# Designing an antibody Fv against a mycobacterial excisionase

The target is an excisionase family DNA-binding protein from Mycobacteriaceae.

Target sequence: MAKKPRTVQPGTYLSIPEVALLIGVTEFSVREMIKDGRLKAYCLGPRIVRLKRDEVESAWQPYGVAR

Starting Fv, with heavy chain (HC) and light chain (LC) each numbered sequentially: VH: EVQLQQSGPELVKPGASVKISCKTSGYTFDLYSMYWVKQSLGKSLEWIGGNLPLIGVTTYKQFFKGKATLTVDKSSSTAYMELRSLTSEDSAVYYCAREGDEDDSGLEFWGQGTSVTVSS VL: DIVMTQSQKFMSTSVGDRVSVTCKSSQNVGDALAWYQQKPGQSPKALIYSASTRYSGVPDHFTGSGSGTDFTLTISNVQSADLAEYFCQQDKGDPGTFGGGTKLEIK

All structures and binding effects described here are computed, and however believable they look, none has been measured.

## The heavy-chain loops

The first mutant combines HC D30F in CDR-H1 with HC L54F in CDR-H2. The starting design, our initial reference, has no reliable docked structure, so neither original residue has known partners. Predicted binding is reduced. The mutant cannot be placed reliably either, which leaves the effect of each phenylalanine unexplained.

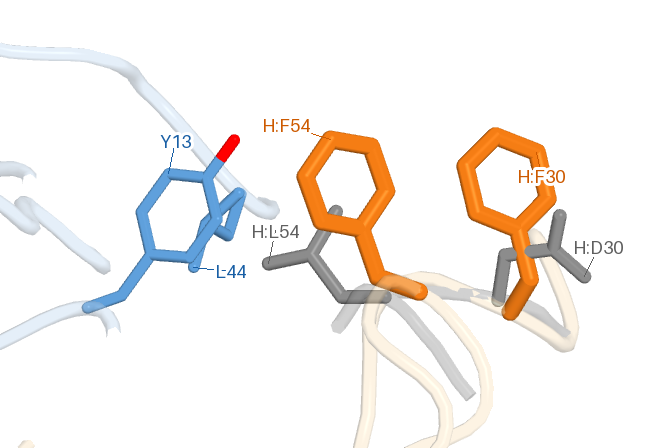
HC D30F and L54F near target Y13 and L44, with the old binder laid onto the new pose; in all close-ups, old side chains are gray, new ones orange and target residues blue. In every panel, a dashed line is a polar contact in that particular model; the text follows the consensus of the predictions, so the two can differ.

HC L52K puts a positive charge in place of a CDR-H2 leucine whose contacts are likewise unknown. This mutant ranks lower than the reference. Its position on the target remains uncertain, so no specific interaction can be blamed.

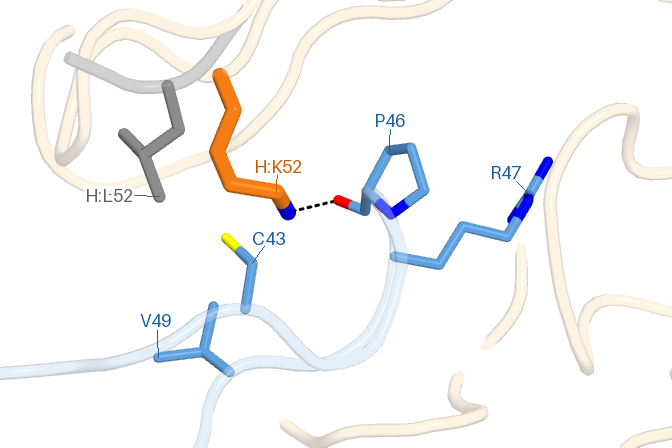
HC L52K with target C43, P46, R47 and V49.

In CDR-H3, HC D103Y replaces an aspartate, also without assigned partners, with a large aromatic residue. The substitution is expected to enhance affinity, and the mutant becomes the reference. A well-defined complex now appears. HC Y103 lies against target I16 and P17 and hydrogen-bonds to target R50 and the backbone of R47 and V49, while its own backbone bonds to target E27. Tyrosine probably suits this site because it can both cover nonpolar surface and reach polar groups.

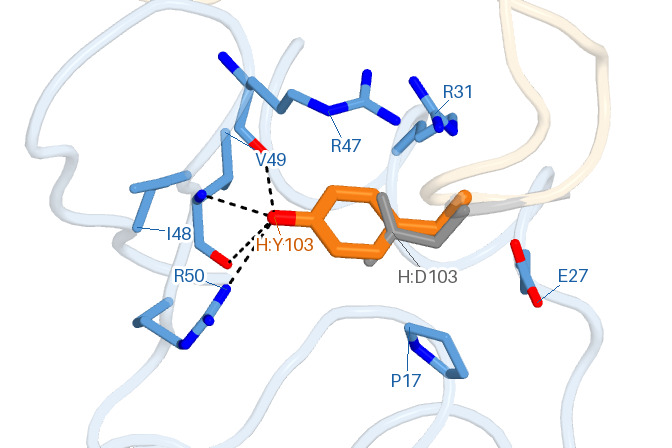
HC D103Y with target P17, E27, R31, R47, V49 and R50.

HC L31V shortens a CDR-H1 leucine that rests against target F28, R31, E32 and K35 and makes a backbone hydrogen bond to R31. Computed binding goes down, and the docking becomes uncertain again. Valine may be too short to span this stretch of helix, where the aliphatic stems of charged residues add to the nonpolar surface of target F28.

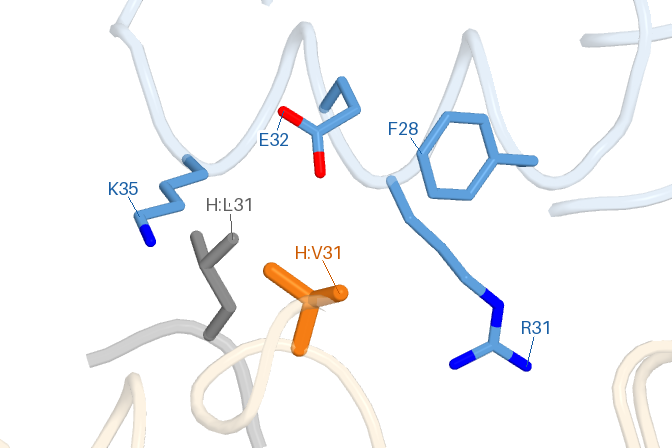
HC L31V with target F28, R31, E32 and K35.

The next mutant pairs HC L52Y with HC Y103D. The leucine contacts target P46, and the tyrosine makes the network around target I16, P17 and E27 just described. The pair ranks lower and yields no dependable complex. Restoring the starting aspartate could be enough to explain this, so we learn little about tyrosine at HC 52.

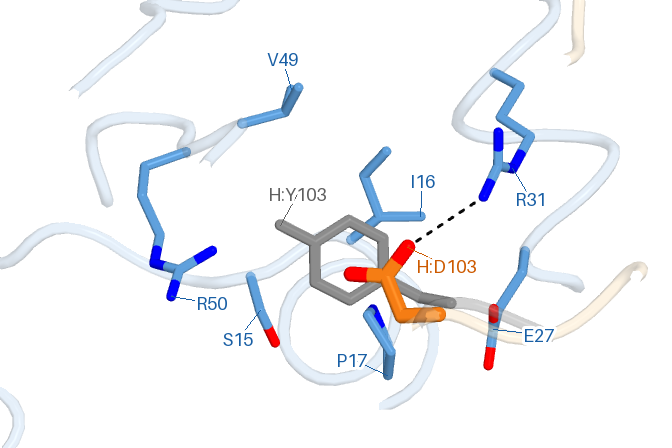
HC Y103D with target I16, P17, E27, R31, V49 and R50.

HC N51R lengthens and charges a CDR-H2 residue that only grazes target P46. Predicted binding is essentially unchanged, and the reference stays. Arginine makes the same marginal contact, suggesting that this position contributes little directly. Nearby, HC L54 loses target I34 and HC I55 loses target V49, without an evident net cost.

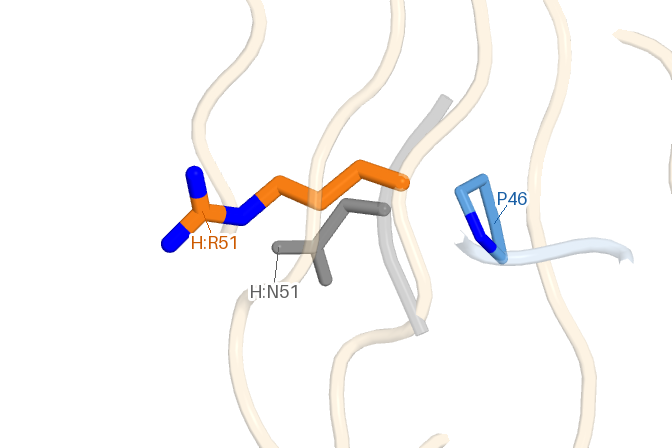
HC N51R with target P46.

## Around target K35

HC D30T removes a carboxylate that sits against target K35 and forms a salt bridge with it. The substitution is expected to reduce affinity. No trustworthy pose remains to inspect, but the chemistry offers a likely reason: threonine is polar yet neutral, and cannot supply a countercharge to the lysine.

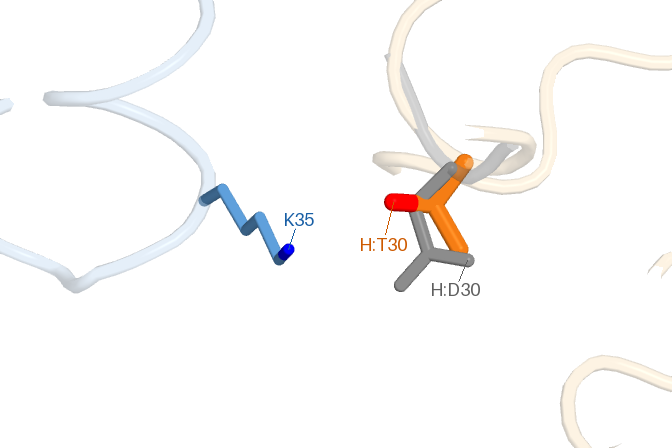
HC D30T with target K35.

HC L54Q makes a polar residue of the leucine that lies on target I34 and K35. This mutant ranks lower, and its docking is unresolved. An amide is probably a poor cover for isoleucine and the lysine stem, since burying it sacrifices hydrogen bonds to water.

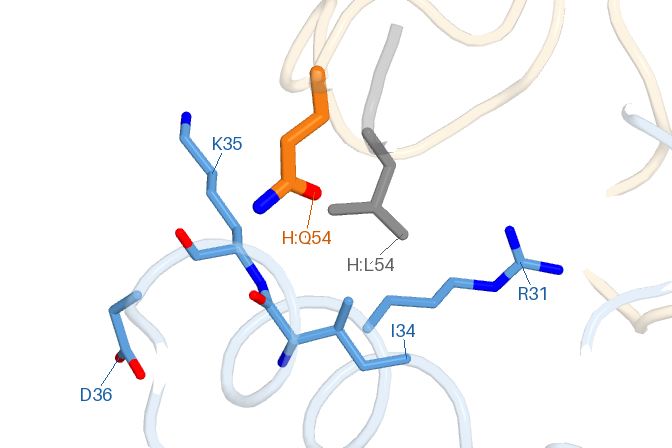
HC L54Q with target R31, I34, K35 and D36, with the mutant laid onto the earlier design's pose.

## Target R47 and the neighboring helix

HC L52I and HC E102H come together. The leucine contacts target P46, while the CDR-H3 glutamate just brushes target E27. Predicted binding is improved, and both substitutions are carried forward. HC I52 packs against target R47, as does framework residue HC W47, and HC H102 rests on target E27 and hydrogen-bonds to it.

The surrounding contacts shift too. HC L54 trades target K35 for R31 and HC I55 gains target A41, while HC V57 leaves target G45 and HC S33 loses its hydrogen bond to the target P46 backbone. Replacing an acid beside another acid plausibly helps, as might the repacking, but this mutant cannot separate the two.

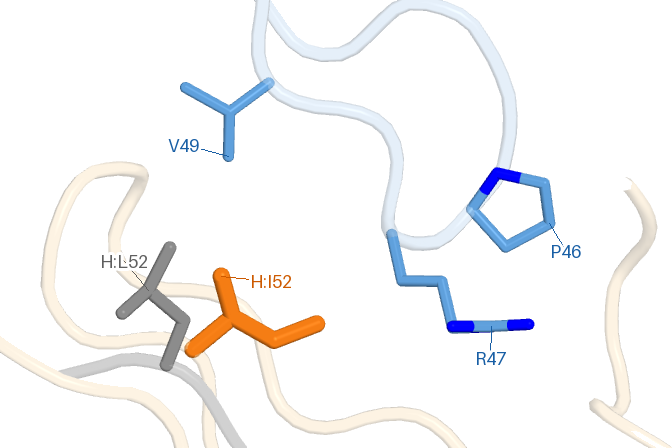
HC L52I with target P46, R47 and V49.

LC G96S adds a small side chain in CDR-L3, where glycine has only a glancing contact with target R47. Computed binding goes up, so the serine joins the reference. Its contact with target R47 is just as slight and does not explain the gain. Serine might restrict the loop's flexibility, though that is conjecture.

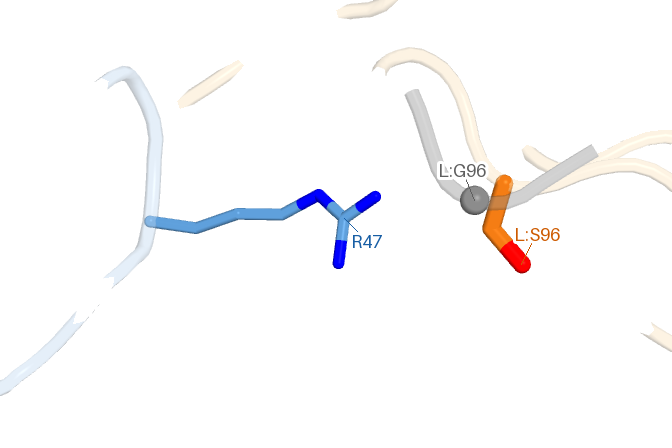
LC G96S with target R47.

HC L31I changes the branching of the leucine that spans target F28, R31, E32 and K35. The mutant ranks about level with the reference and is not adopted. Isoleucine keeps all these partners and the backbone hydrogen bond to target R31, while HC V57 picks up target C43. Since valine fares worse here, size seems to matter more than branching.

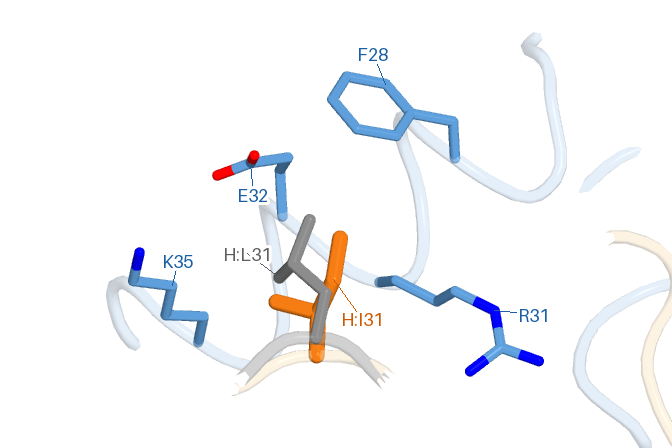
HC L31I with target F28, R31, E32 and K35.

HC Y103N exchanges the aromatic ring for a small amide. In the current reference, the tyrosine covers target I16, P17 and V49, hydrogen-bonds to the V49 backbone, and bonds to target E27 through its own backbone. Predicted binding is reduced.

Asparagine retains target I16, P17 and E27 and adds a hydrogen bond to the I16 backbone, but does not reach V49. Elsewhere, HC I55 also loses target V49, HC T59 and LC G93 lose target R47, and HC K74 approaches the like-charged target K35. As with aspartate, a short polar side chain apparently cannot replace the ring's bulk and reach.

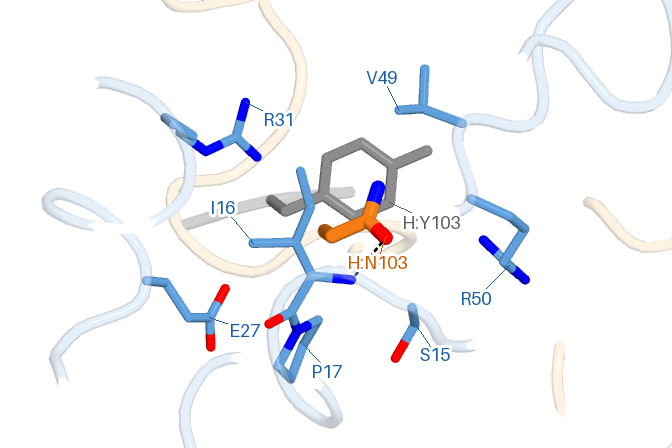
HC Y103N with target I16, P17, E27, V49 and R50.

HC D30T returns, now alongside HC I52L. The aspartate is salt-bridged to target K35, and the isoleucine lies against target R47. Computed binding goes down sharply. Threonine hardly reaches the lysine, and leucine moves back to target P46. HC S33 regains the target P46 backbone, HC L54 returns from target R31 to K35, and HC I55 loses target A41 and Y42, although HC V57 gains target C43. D30T has already ranked lower alone, so the lost salt bridge probably contributes, but the reversion's share is unknown.

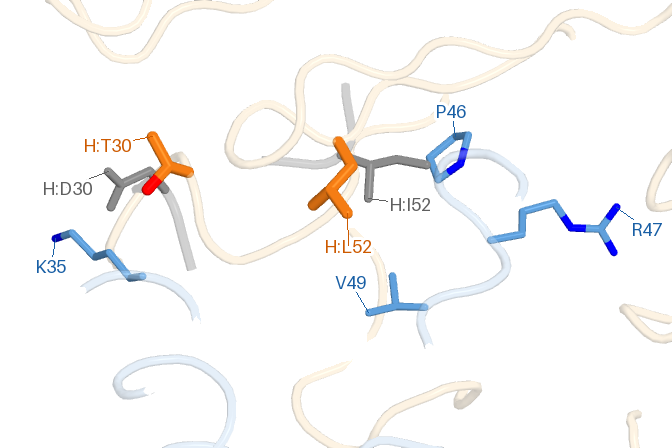
HC I52L and D30T with target K35, P46, R47 and V49.

## The target strands and loop

HC I55V trims a residue lying across target A41, Y42, C43 and V49, while LC P95A replaces a proline at the fringe of target R47. Together they are expected to enhance affinity, and this mutant becomes the reference. Valine keeps the same partners, alanine remains peripheral, and HC V57 gains target C43.

In CDR-L3, the backbones of LC D91 and D94 now hydrogen-bond to target R47, although LC D94 gives up its salt bridge to it. Removing proline may let the loop adjust, or valine may fit the strands more closely; neither substitution is tested alone.

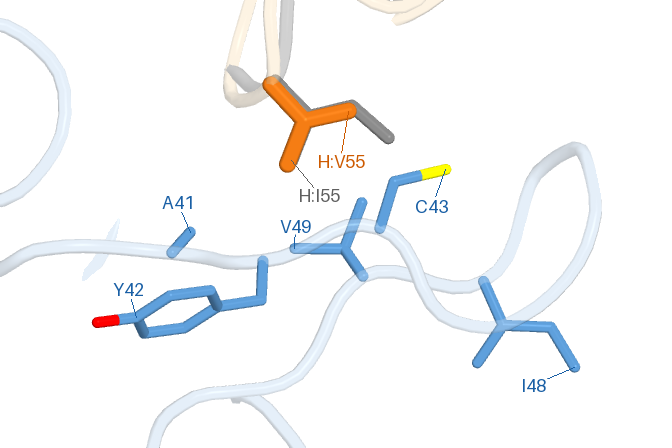
HC I55V with target A41, Y42, C43, I48 and V49.

HC I52S puts a small polar residue in place of the isoleucine against target R47. Predicted binding is greatly reduced. Serine contacts target P46 instead, HC W47 loses target R47, and HC V55 loses target A41 and Y42. Earlier contacts reappear: HC S33 with the target P46 backbone, HC L54 with target K35, and HC V57 with target G45.

Leucine at HC 52 gives a similar arrangement despite being hydrophobic. Isoleucine's particular shape therefore seems to seat CDR-H2 against the target, so a substitution here can affect contacts along the whole loop.

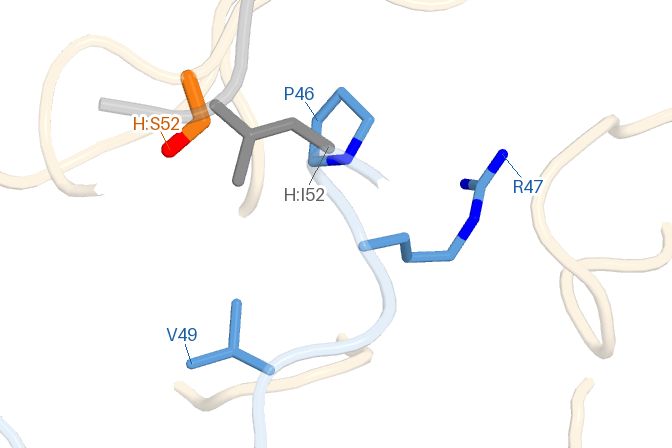
HC I52S with target P46, R47 and V49.

LC S96T adds a methyl group to the serine at the edge of target R47. Computed binding holds roughly steady, and serine is kept. Threonine makes equally little contact, and HC T59 loses target R47 without an apparent penalty. Either small hydroxyl-bearing residue seems acceptable here.

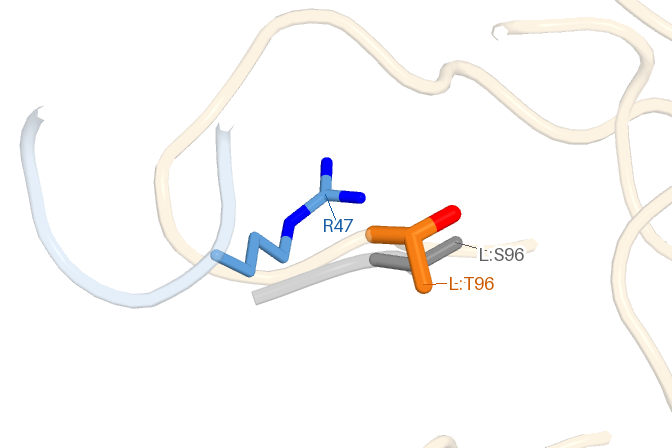
LC S96T with target R47.

HC L31V is next combined with LC D94L. The leucine spans target F28, R31, E32 and K35, while the aspartate touches target P46 and bonds to target R47 through its backbone. The mutant ranks lower. Valine keeps target R31 and K35 but loses F28 and E32, with HC Y32 moving onto target F28. LC L94 preserves the aspartate's contacts, though LC D91 loses its backbone bond to target R47. The shortened reach fits the earlier L31V result, while the effect of D94L remains unresolved.

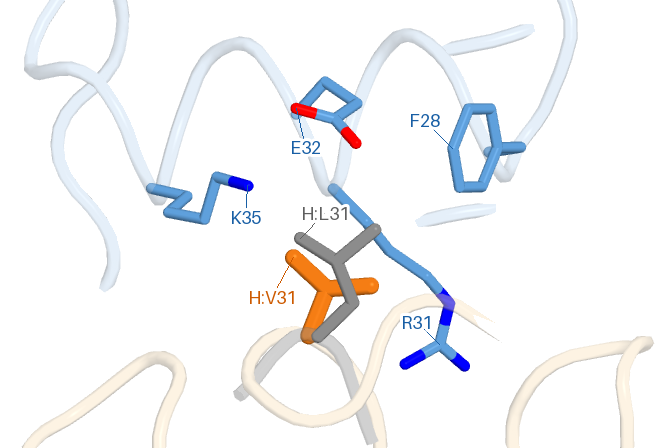
HC L31V with target F28, R31, E32 and K35.

HC V55Y places an aromatic ring where valine covers target A41, Y42, C43 and V49. The substitution is expected to reduce affinity substantially. Tyrosine keeps target Y42 and C43 and hydrogen-bonds to the C43 backbone, but loses A41 and V49. HC V57 also leaves target C43, and LC D91 loses its backbone bond to target R47. This site accommodates valine and isoleucine, so the ring is probably too bulky, and its new hydrogen bond does not compensate.

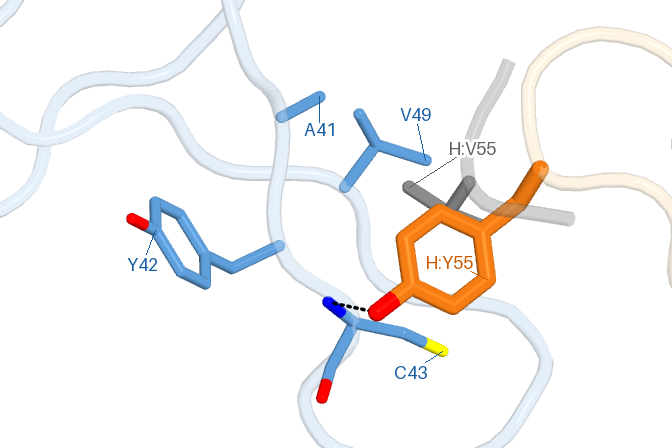
HC V55Y with target A41, Y42, C43 and V49.

## The whole interface

The best design is the reference established by HC I55V and LC P95A, which also carries HC L52I, E102H and D103Y and LC G96S. It ranks far higher than the starting design and has a confidently modelled interface.

Final sequence: VH: EVQLQQSGPELVKPGASVKISCKTSGYTFDLYSMYWVKQSLGKSLEWIGGNIPLVGVTTYKQFFKGKATLTVDKSSSTAYMELRSLTSEDSAVYYCAREGDHYDSGLEFWGQGTSVTVSS VL: DIVMTQSQKFMSTSVGDRVSVTCKSSQNVGDALAWYQQKPGQSPKALIYSASTRYSGVPDHFTGSGSGTDFTLTISNVQSADLAEYFCQQDKGDASTFGGGTKLEIK

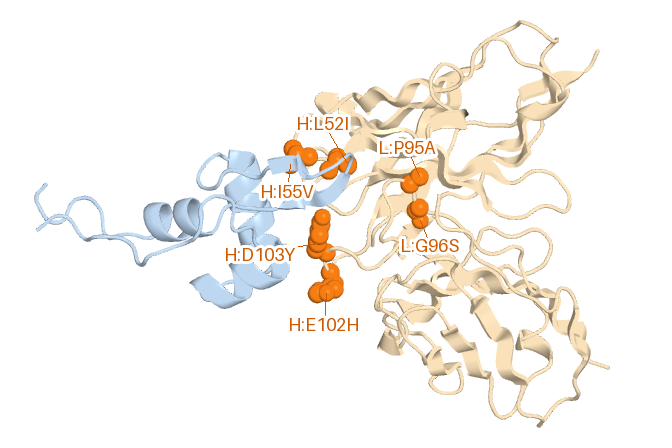
The final complex, with the target pale blue, the binder pale orange and side chains that differ from the start as orange spheres.

On the target's helices, the predictions favor tyrosine at HC 103, reaching from target I16 and P17 to V49, and leucine or isoleucine at HC 31, spanning target F28 to K35. They also favor aspartate at HC 30 opposite target K35 and leucine at HC 54 against target R31 and I34. HC E99 forms a salt bridge with target R31 and HC H102 hydrogen-bonds to target E27, though neither is tested alone.

On the strands, the predictions favor isoleucine at HC 52 against target R47 and a compact aliphatic residue at HC 55. Target R47 is further held by HC W47 and T59, a salt bridge from LC D91, and the CDR-L3 backbone, with serine or threonine preferred to glycine at LC 96.

The changes to avoid, by these predictions, are short polar residues at HC 52 or 103, valine at HC 31, glutamine at HC 54, loss of the charge at HC 30, and a bulky ring at HC 55.